# Substitutions in a nanobody against a bacterial DUF5615 protein

A tryptophan on one of the target's strands lay against several CDR2 side chains of the starting binder, a 121-residue nanobody. The target was a bacterial DUF5615 domain-containing protein. All structures and changes in binding described here came from computation, not experiment.

Target sequence: MKIWVDAQLPPTLASWLTETFGLEASALRDLGLRDAQDMEIFGAARAENVVIITKDSDFIDLVCRLGSPPQILWLTCGNVTNRNLRKLLMATLPNALEQLQQGEMIVEITNTP

Starting nanobody: EVQLLESGGGLVQPGGSLRLSCAASGFTFSNFFMSWVRQAPGKGPEWVSGINGRGRHPYYAASVKGRFTISRDNSKNTLYLQMNSLRAEDTAVYYCARPSRGYYRDGFAPRGQGTLVTVSS

That tryptophan, target Trp74, met binder Asn52, His57 and Tyr59. Binder Phe33 and Trp47 covered the neighboring target helix around Cys64, while CDR3 ran along target Gly103, Glu104 and Met105. Each trial made substitutions in the parent sequence, meaning the best binder up to that point, and was compared with it.

## Trial 1: Arg54 to Trp

Binder Arg54, in CDR2, hydrogen-bonded to the backbone of target Thr112 and Pro113 and rested against the proline. Given Trp here, the binder was predicted to bind far worse. No reliable pose emerged. A bulky aromatic ring may have suited this glycine-flanked loop position poorly.

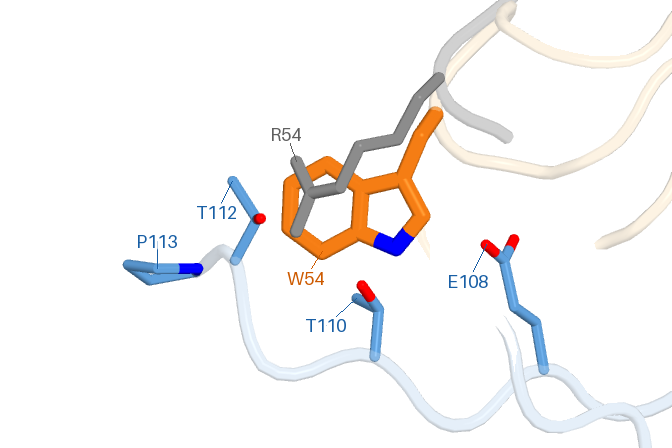
Arg54 to Trp, with the old side chain gray, the new one orange, and target Glu108, Thr110, Thr112 and Pro113 blue. Only one of the repeated predictions is pictured each time, with dashes for its possible hydrogen bonds; the text counts only contacts that most of the models share.

## Trial 2: Arg54 to Val

The same arginine, with its bonds to target Thr112 and Pro113, was changed to Val. The predicted grip loosened greatly, and the binder could not be placed with confidence. As with Trp, a hydrophobic side chain may have been a poor match for exposed backbone.

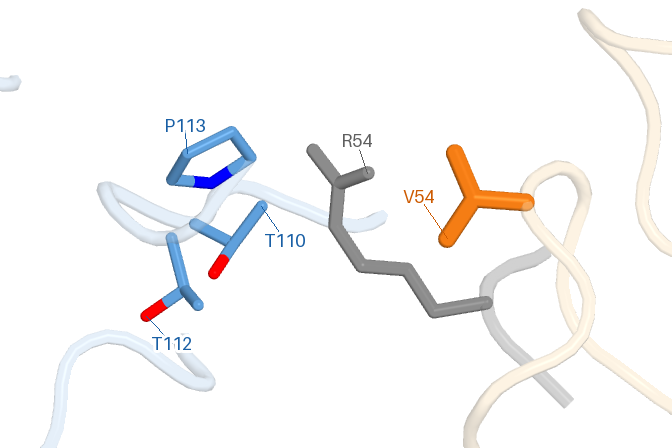
Arg54 to Val beside target Thr110, Thr112 and Pro113.

## Trial 3: Pro99 to Val

Binder Pro99, in CDR3, lay against target Met105 and shared a backbone hydrogen bond with it. The computed effect of Val was a large drop in target engagement. The pose became uncertain, perhaps because a side chain branching so near the backbone crowded that pairing.

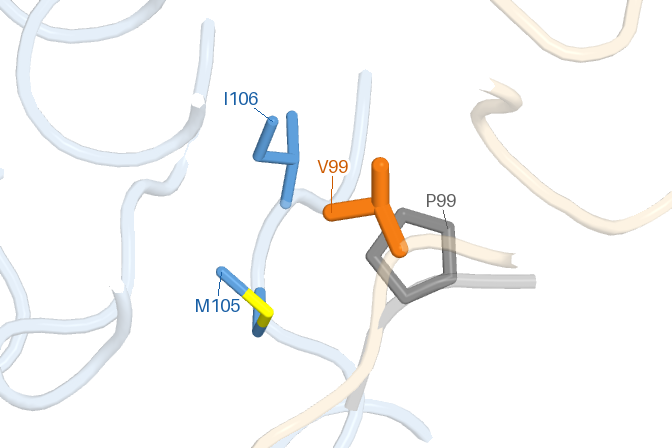
Pro99 to Val beside target Met105 and Ile106.

## Trial 4: Pro99 to Val and Ser100 to Thr

Binder Pro99 paired with target Met105, while Ser100 only grazed target Gly103 and Met105. Prediction placed the double substitution far below the parent sequence. It gave no dependable pose, so Thr evidently did not rescue Val99.

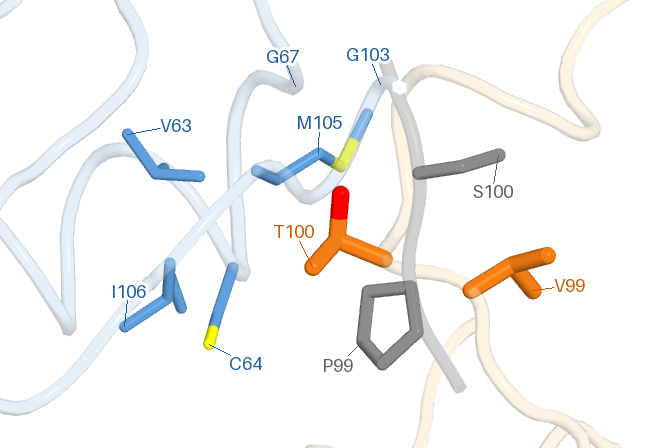
Pro99 to Val and Ser100 to Thr near target Cys64, Gly103, Met105 and Ile106.

## Trial 5: Arg54 to Asn and Tyr103 to Lys

Binder Arg54 held the backbone of target Thr112 and Pro113, whereas binder Tyr103 had no lasting contact. With Asn and Lys in their places, the variant was expected to come out far behind the parent sequence. No trustworthy complex was available to show which substitution mattered.

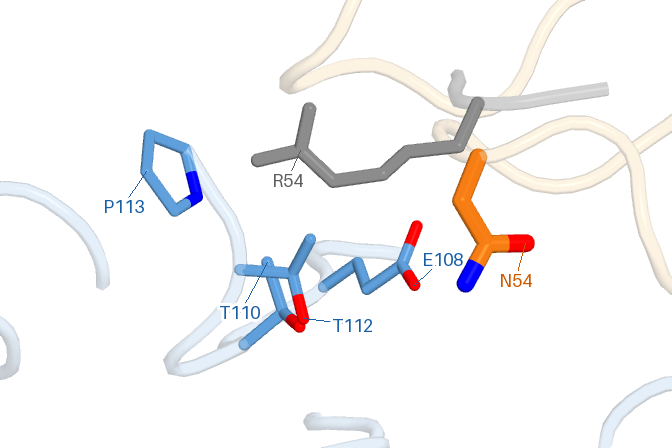
Arg54 to Asn near target Glu108, Thr110, Thr112 and Pro113.

## Trial 6: Arg98 to Pro and Ser100 to Tyr

Binder Arg98 formed a salt bridge with target Glu104, and Ser100 brushed target Gly103 and Met105. Given Pro and Tyr, the binder was predicted to bind far worse. Its placement was unresolved. Proline removed the bridging charge and may have bent the base of CDR3, though Tyr could also have contributed.

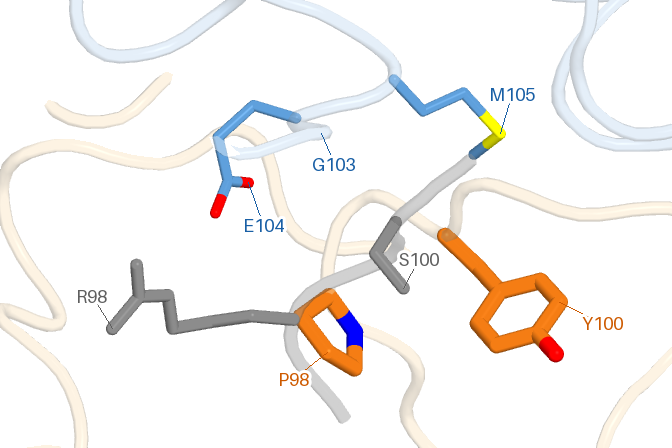
Arg98 to Pro and Ser100 to Tyr beside target Gly103, Glu104 and Met105.

## Trial 7: Pro99 to Leu

Binder Pro99, the partner of target Met105, was changed to Leu. The modelled grip tightened greatly, and this variant became the parent sequence. Leu kept both the backbone hydrogen bond and the packing against the methionine. Branching farther out than Val, it may have fitted that flexible, nonpolar side chain better while freeing the loop from proline's ring.

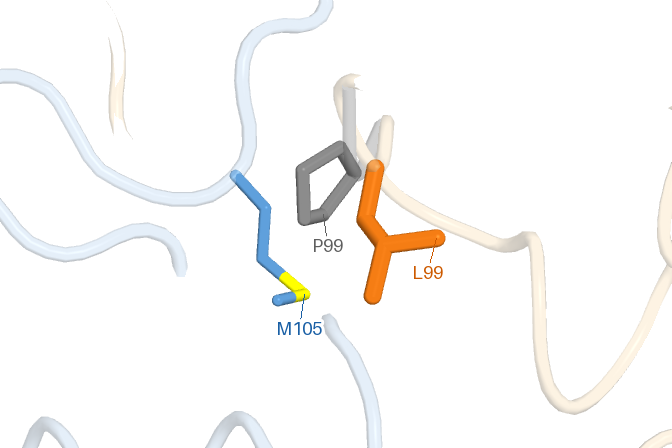
Pro99 to Leu beside target Met105.

## Trial 8: Phe32 to Tyr and Tyr103 to Phe

Binder Phe32, in CDR1, lay against target Gln99 and Glu104, while binder Tyr103 had no regular partner. Computed engagement improved with the two substitutions, and both were carried forward. Tyr32 kept the same neighbors, Phe103 made no stable contact, and binder Tyr104 gained packing against target Arg65. A hydroxyl at position 32 plausibly suited its polar surroundings, but neither change was tried alone.

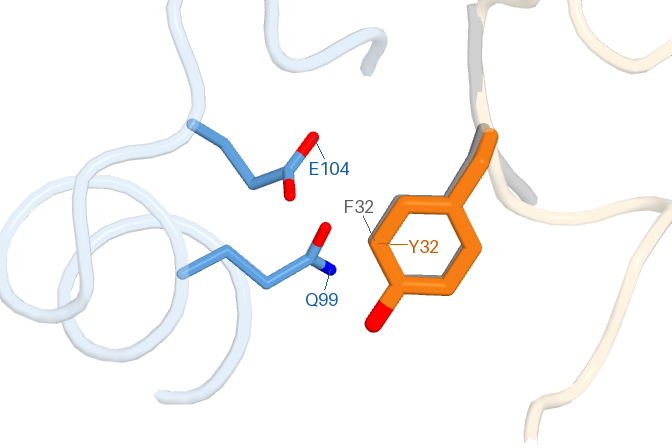
Phe32 to Tyr beside target Gln99 and Glu104.

## Trial 9: Leu99 to Met, Arg101 to Gly, Phe103 to Tyr and Arg105 to Glu

Binder Leu99 paired with target Met105. Binder Arg101 lay against target Gln71 and Gly103 and bonded to the backbone of target Gln101 and Gly103. Binder Phe103 had no steady partner, and Arg105 skimmed target Pro69. Prediction put the variant far below the parent sequence, without a credible pose. Glycine's flexibility or the charge reversal might have unsettled CDR3.

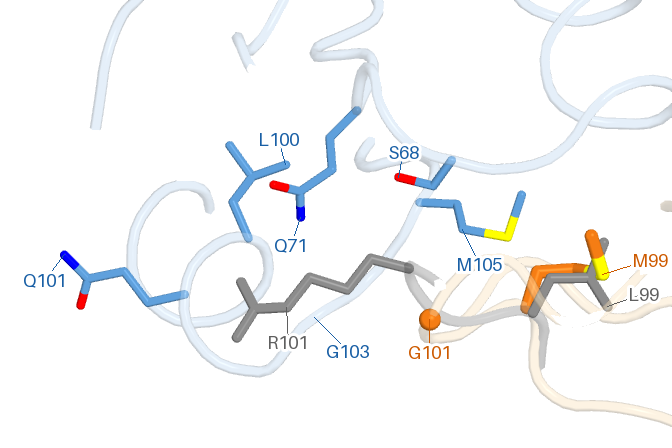
Arg101 to Gly and Leu99 to Met near target Gln71, Gln101, Gly103 and Met105.

## Trial 10: Arg54 to Asn, Arg56 to His, Leu99 to Val and Ser100 to Asn

Both binder arginines bonded to the target backbone around Pro113, while Leu99 and, faintly, Ser100 met target Met105. The variant was expected to fall far behind the parent sequence. It had no settled pose. Val99 was a plausible cause given its earlier showing, although the other substitutions could not be cleared.

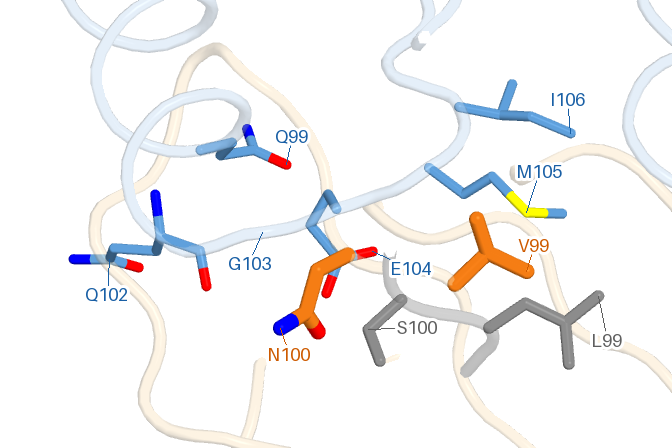
Ser100 to Asn and Leu99 to Val, overlaid on the earlier design's pose, near target Gly103, Glu104, Met105 and Ile106.

## Trial 11: Arg54 to Asn, Arg101 to Ala, Phe108 to Ser and Ala109 to Gly

Binder Arg54 held target Thr112 and Pro113, and Arg101 engaged target Gln71, Gln101 and Gly103. Binder Phe108 and Ala109 made no persistent contact. Given all four substitutions, the binder was predicted to bind better, and it became the parent sequence.

Asn54 only grazed the arginine's former partners, but binder Gly53 gained a backbone hydrogen bond to target Glu108. Ala101 lost the bond to target Gln101 yet still touched target Gln71 and paired with the backbone of target Gly103, suggesting that the long side chain was dispensable. Ser108 and Gly109 stayed off the interface. Asn54 had also appeared in two poor variants, so its value may have depended on the accompanying changes.

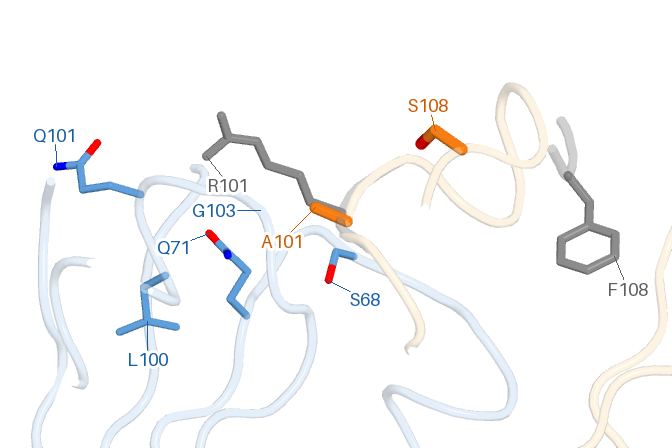
Arg101 to Ala and Phe108 to Ser, shown with target Ser68, Gln71, Gln101 and Gly103.

## Trial 12: Gly109 to Ala

Binder Gly109, which had no regular target contact, was returned to Ala. The predicted grip loosened. Ala had no partner either, but binder Tyr104 lost its packing against target Arg65. Glycine may therefore have helped indirectly, by allowing a favorable CDR3 shape.

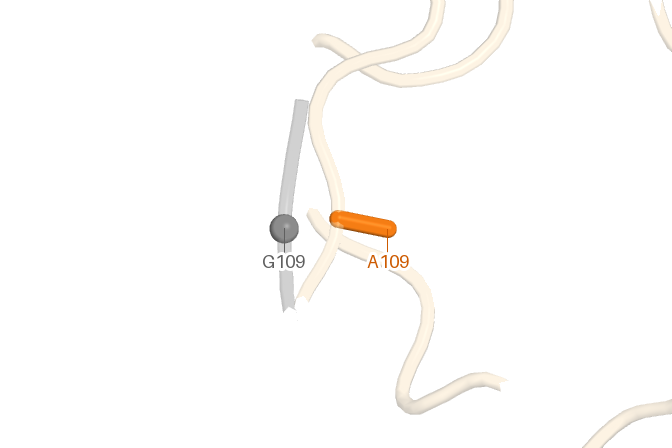
Gly109 to Ala, with no target residue near enough to draw.

## Trial 13: Arg56 to Phe

Binder Arg56 lightly touched target Thr112 and Pro113. With Phe there, computed engagement fell sharply. The ring made no lasting contact, but so small a lost contact hardly explained the drop. A flexible, positive side chain may have been useful near the end of the target chain.

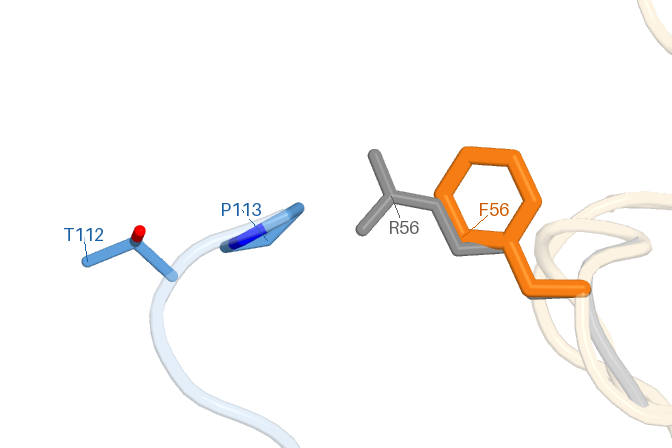
Arg56 to Phe near target Thr112 and Pro113.

## Trial 14: Gly53 to Ser, Arg56 to Leu, Ser100 to Tyr and Tyr104 to Trp

Binder Gly53 bonded to target Glu108, while Arg56 and Ser100 made only glancing contacts. Binder Tyr104 bonded to the backbone of target Cys64 and covered target Arg65, Leu66 and Gly67. Prediction placed the variant far below the parent sequence.

Ser53 added a hydrogen bond to target Glu108, and Tyr100 spread over target Gln102 through Glu104. However, Leu56 had no stable contact and Trp104 retained only target Gly67. Losing Arg56 or the tyrosine's bond at the helix end may have outweighed the gains.

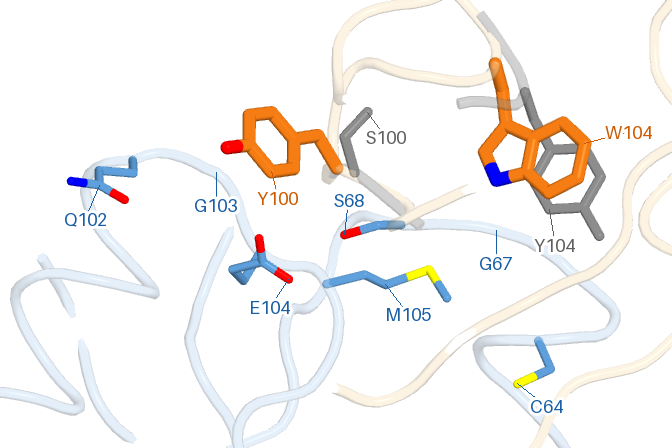
Tyr104 to Trp and Ser100 to Tyr near target Cys64, Gly67, Gln102, Gly103 and Glu104.

## Trial 15: Asn54 to Arg, Leu99 to Met, Phe103 to Gly and Gly109 to Ala

Binder Asn54 skimmed target Thr112 and Pro113, Leu99 and, marginally, Phe103 met target Met105, and Gly109 had no partner. The variant was expected to trail the parent sequence by a wide margin.

Arg54 rested on target Pro113 and Met99 preserved leucine's contacts, while binder Gly103 and Ala109 made none consistently. Binder Gly53 lost its bond to target Glu108, and Tyr104 left target Arg65 and Leu66. Both loops may have shifted, with Ala109 probably contributing.

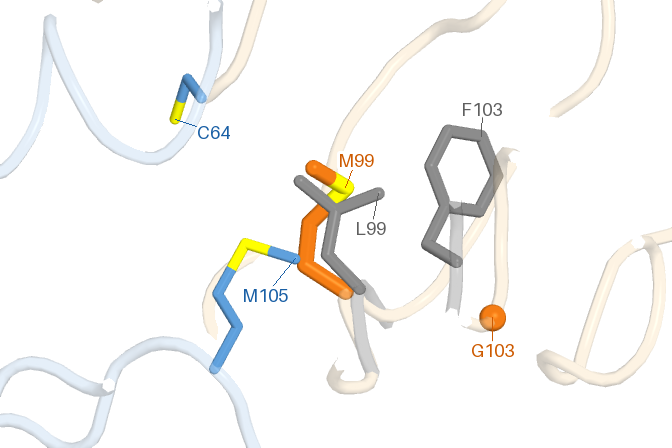
Leu99 to Met and Phe103 to Gly near target Cys64 and Met105.

## Trial 16: Phe33 to Ile and Asn52 to Asp

Binder Phe33 sat among target Ile60, Cys64, Trp74 and Ile106. Binder Asn52 touched target Trp74 and hydrogen-bonded to target Glu108. Given Ile and Asp, the binder was predicted to bind far worse, and no convincing pose remained. Ile may have underfilled the hydrophobic patch, and Asp may have repelled the glutamate, but these effects were not separated.

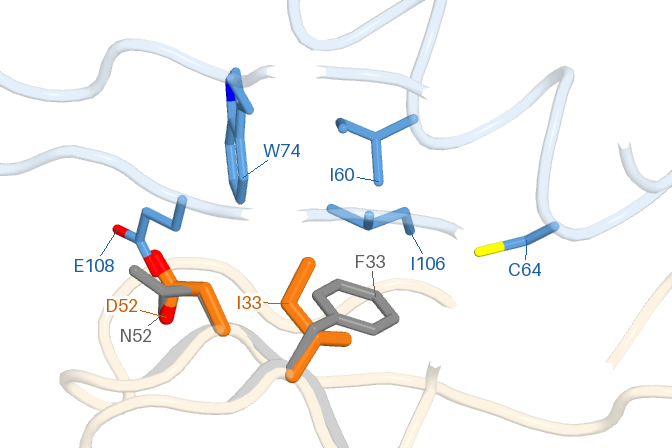
Phe33 to Ile and Asn52 to Asp, overlaid on the earlier design's pose, with target Ile60, Cys64, Trp74, Ile106 and Glu108.

## Trial 17: Asn54 to Arg and Phe103 to Tyr

Binder Asn54, just reaching target Thr112 and Pro113, and Phe103, just reaching target Met105, reverted to their starting identities. The modelled grip loosened. Arg54 bonded to the backbone of target Thr112 and lay against Pro113, and binder Arg56 also bonded to that threonine. Tyr103 had no steady partner, while binder Tyr104 exchanged target Arg65 for Met105. That shift away from the helix may have cost more than the added bonds supplied.

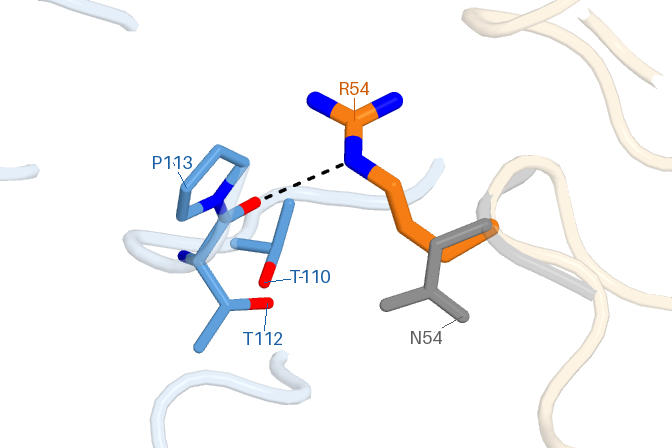
Asn54 to Arg beside target Thr110, Thr112 and Pro113.

## Trial 18: Gly53 to Arg and Ser100 to Phe

Binder Gly53 bonded through its backbone to target Glu108, and Ser100 brushed target Gly103 and Met105. With Arg and Phe, computed engagement was greatly reduced. The pose was unreliable. Either large side chain might have crowded a close approach between the chains.

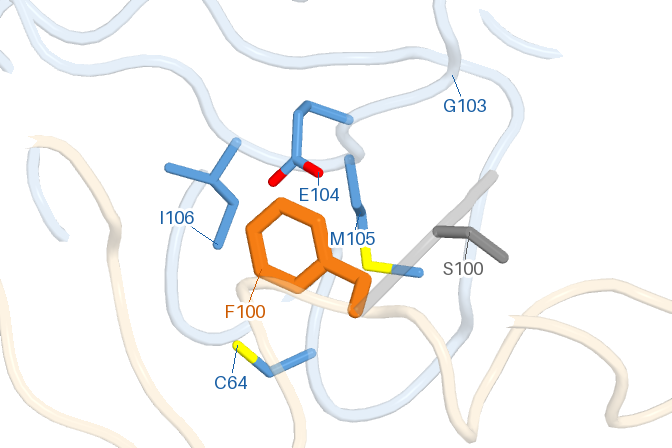
Ser100 to Phe, overlaid on the earlier design's pose, near target Gly103, Glu104 and Met105.

## Trial 19: Leu99 to Met

Binder Leu99 packed against target Met105 and paired with its backbone. Prediction placed Met about level with the parent sequence, so Leu was retained. Met kept both interactions, suggesting that either nonpolar side chain fitted. It was thus unlikely to explain the losses in trials 9 and 15 by itself.

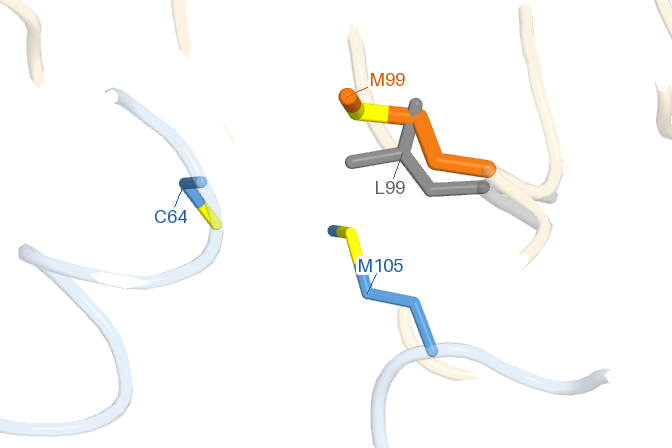
Leu99 to Met near target Cys64 and Met105.

## The final sequence

The best design came from trial 11 and was predicted to bind far better than the start, with a confidently modelled interface. It carried Phe32 to Tyr, Arg54 to Asn, Pro99 to Leu, Arg101 to Ala, Tyr103 to Phe, Phe108 to Ser and Ala109 to Gly.

Final nanobody: EVQLLESGGGLVQPGGSLRLSCAASGFTFSNYFMSWVRQAPGKGPEWVSGINGNGRHPYYAASVKGRFTISRDNSKNTLYLQMNSLRAEDTAVYYCARLSAGFYRDGSGPRGQGTLVTVSS

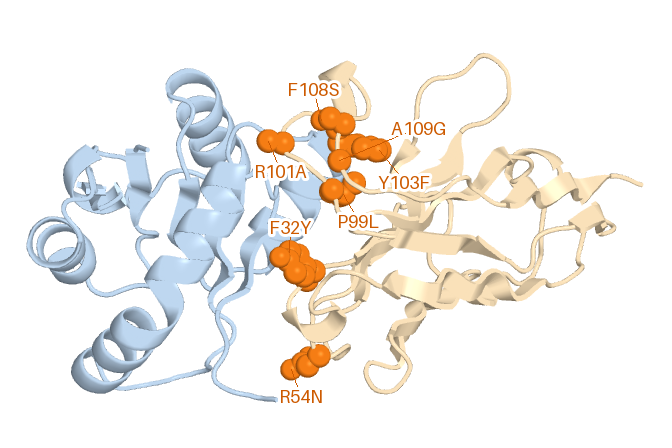
The final complex, with the target pale blue, the binder pale orange and side chains that differ from the start as orange spheres.

## What the predictions favored

The favored designs covered the target's hydrophobic patch and adjoining helix with aromatic rings. Binder Phe33, His57 and Tyr59 surrounded target Trp74, Trp47 lay on target Cys64 and Arg65, and Tyr104 added a hydrogen bond at the helix end. None was changed alone, so their importance was inferred mainly from contacts. The target's acidic residues had polar partners: Glu108 met binder Asn52 and the Gly53 backbone, and Glu104 met binder Arg98 and Tyr32.

In CDR3, the predictions favored backbone pairing from binder positions 99 and 101 to target Met105 and Gly103. The clearest preference was Leu or Met at 99. Ala sufficed at 101 in the final combination, while Gly was preferred to Ala at 109 and Arg to Phe at 56 despite little or no direct contact.

They disfavored Val at binder position 99 and Trp or Val at 54. Combinations that enlarged Gly53 or Ser100, or replaced Phe33, Asn52, Arg98 or Tyr104, also fared poorly, and extra contacts at the rim did not by themselves improve predicted binding.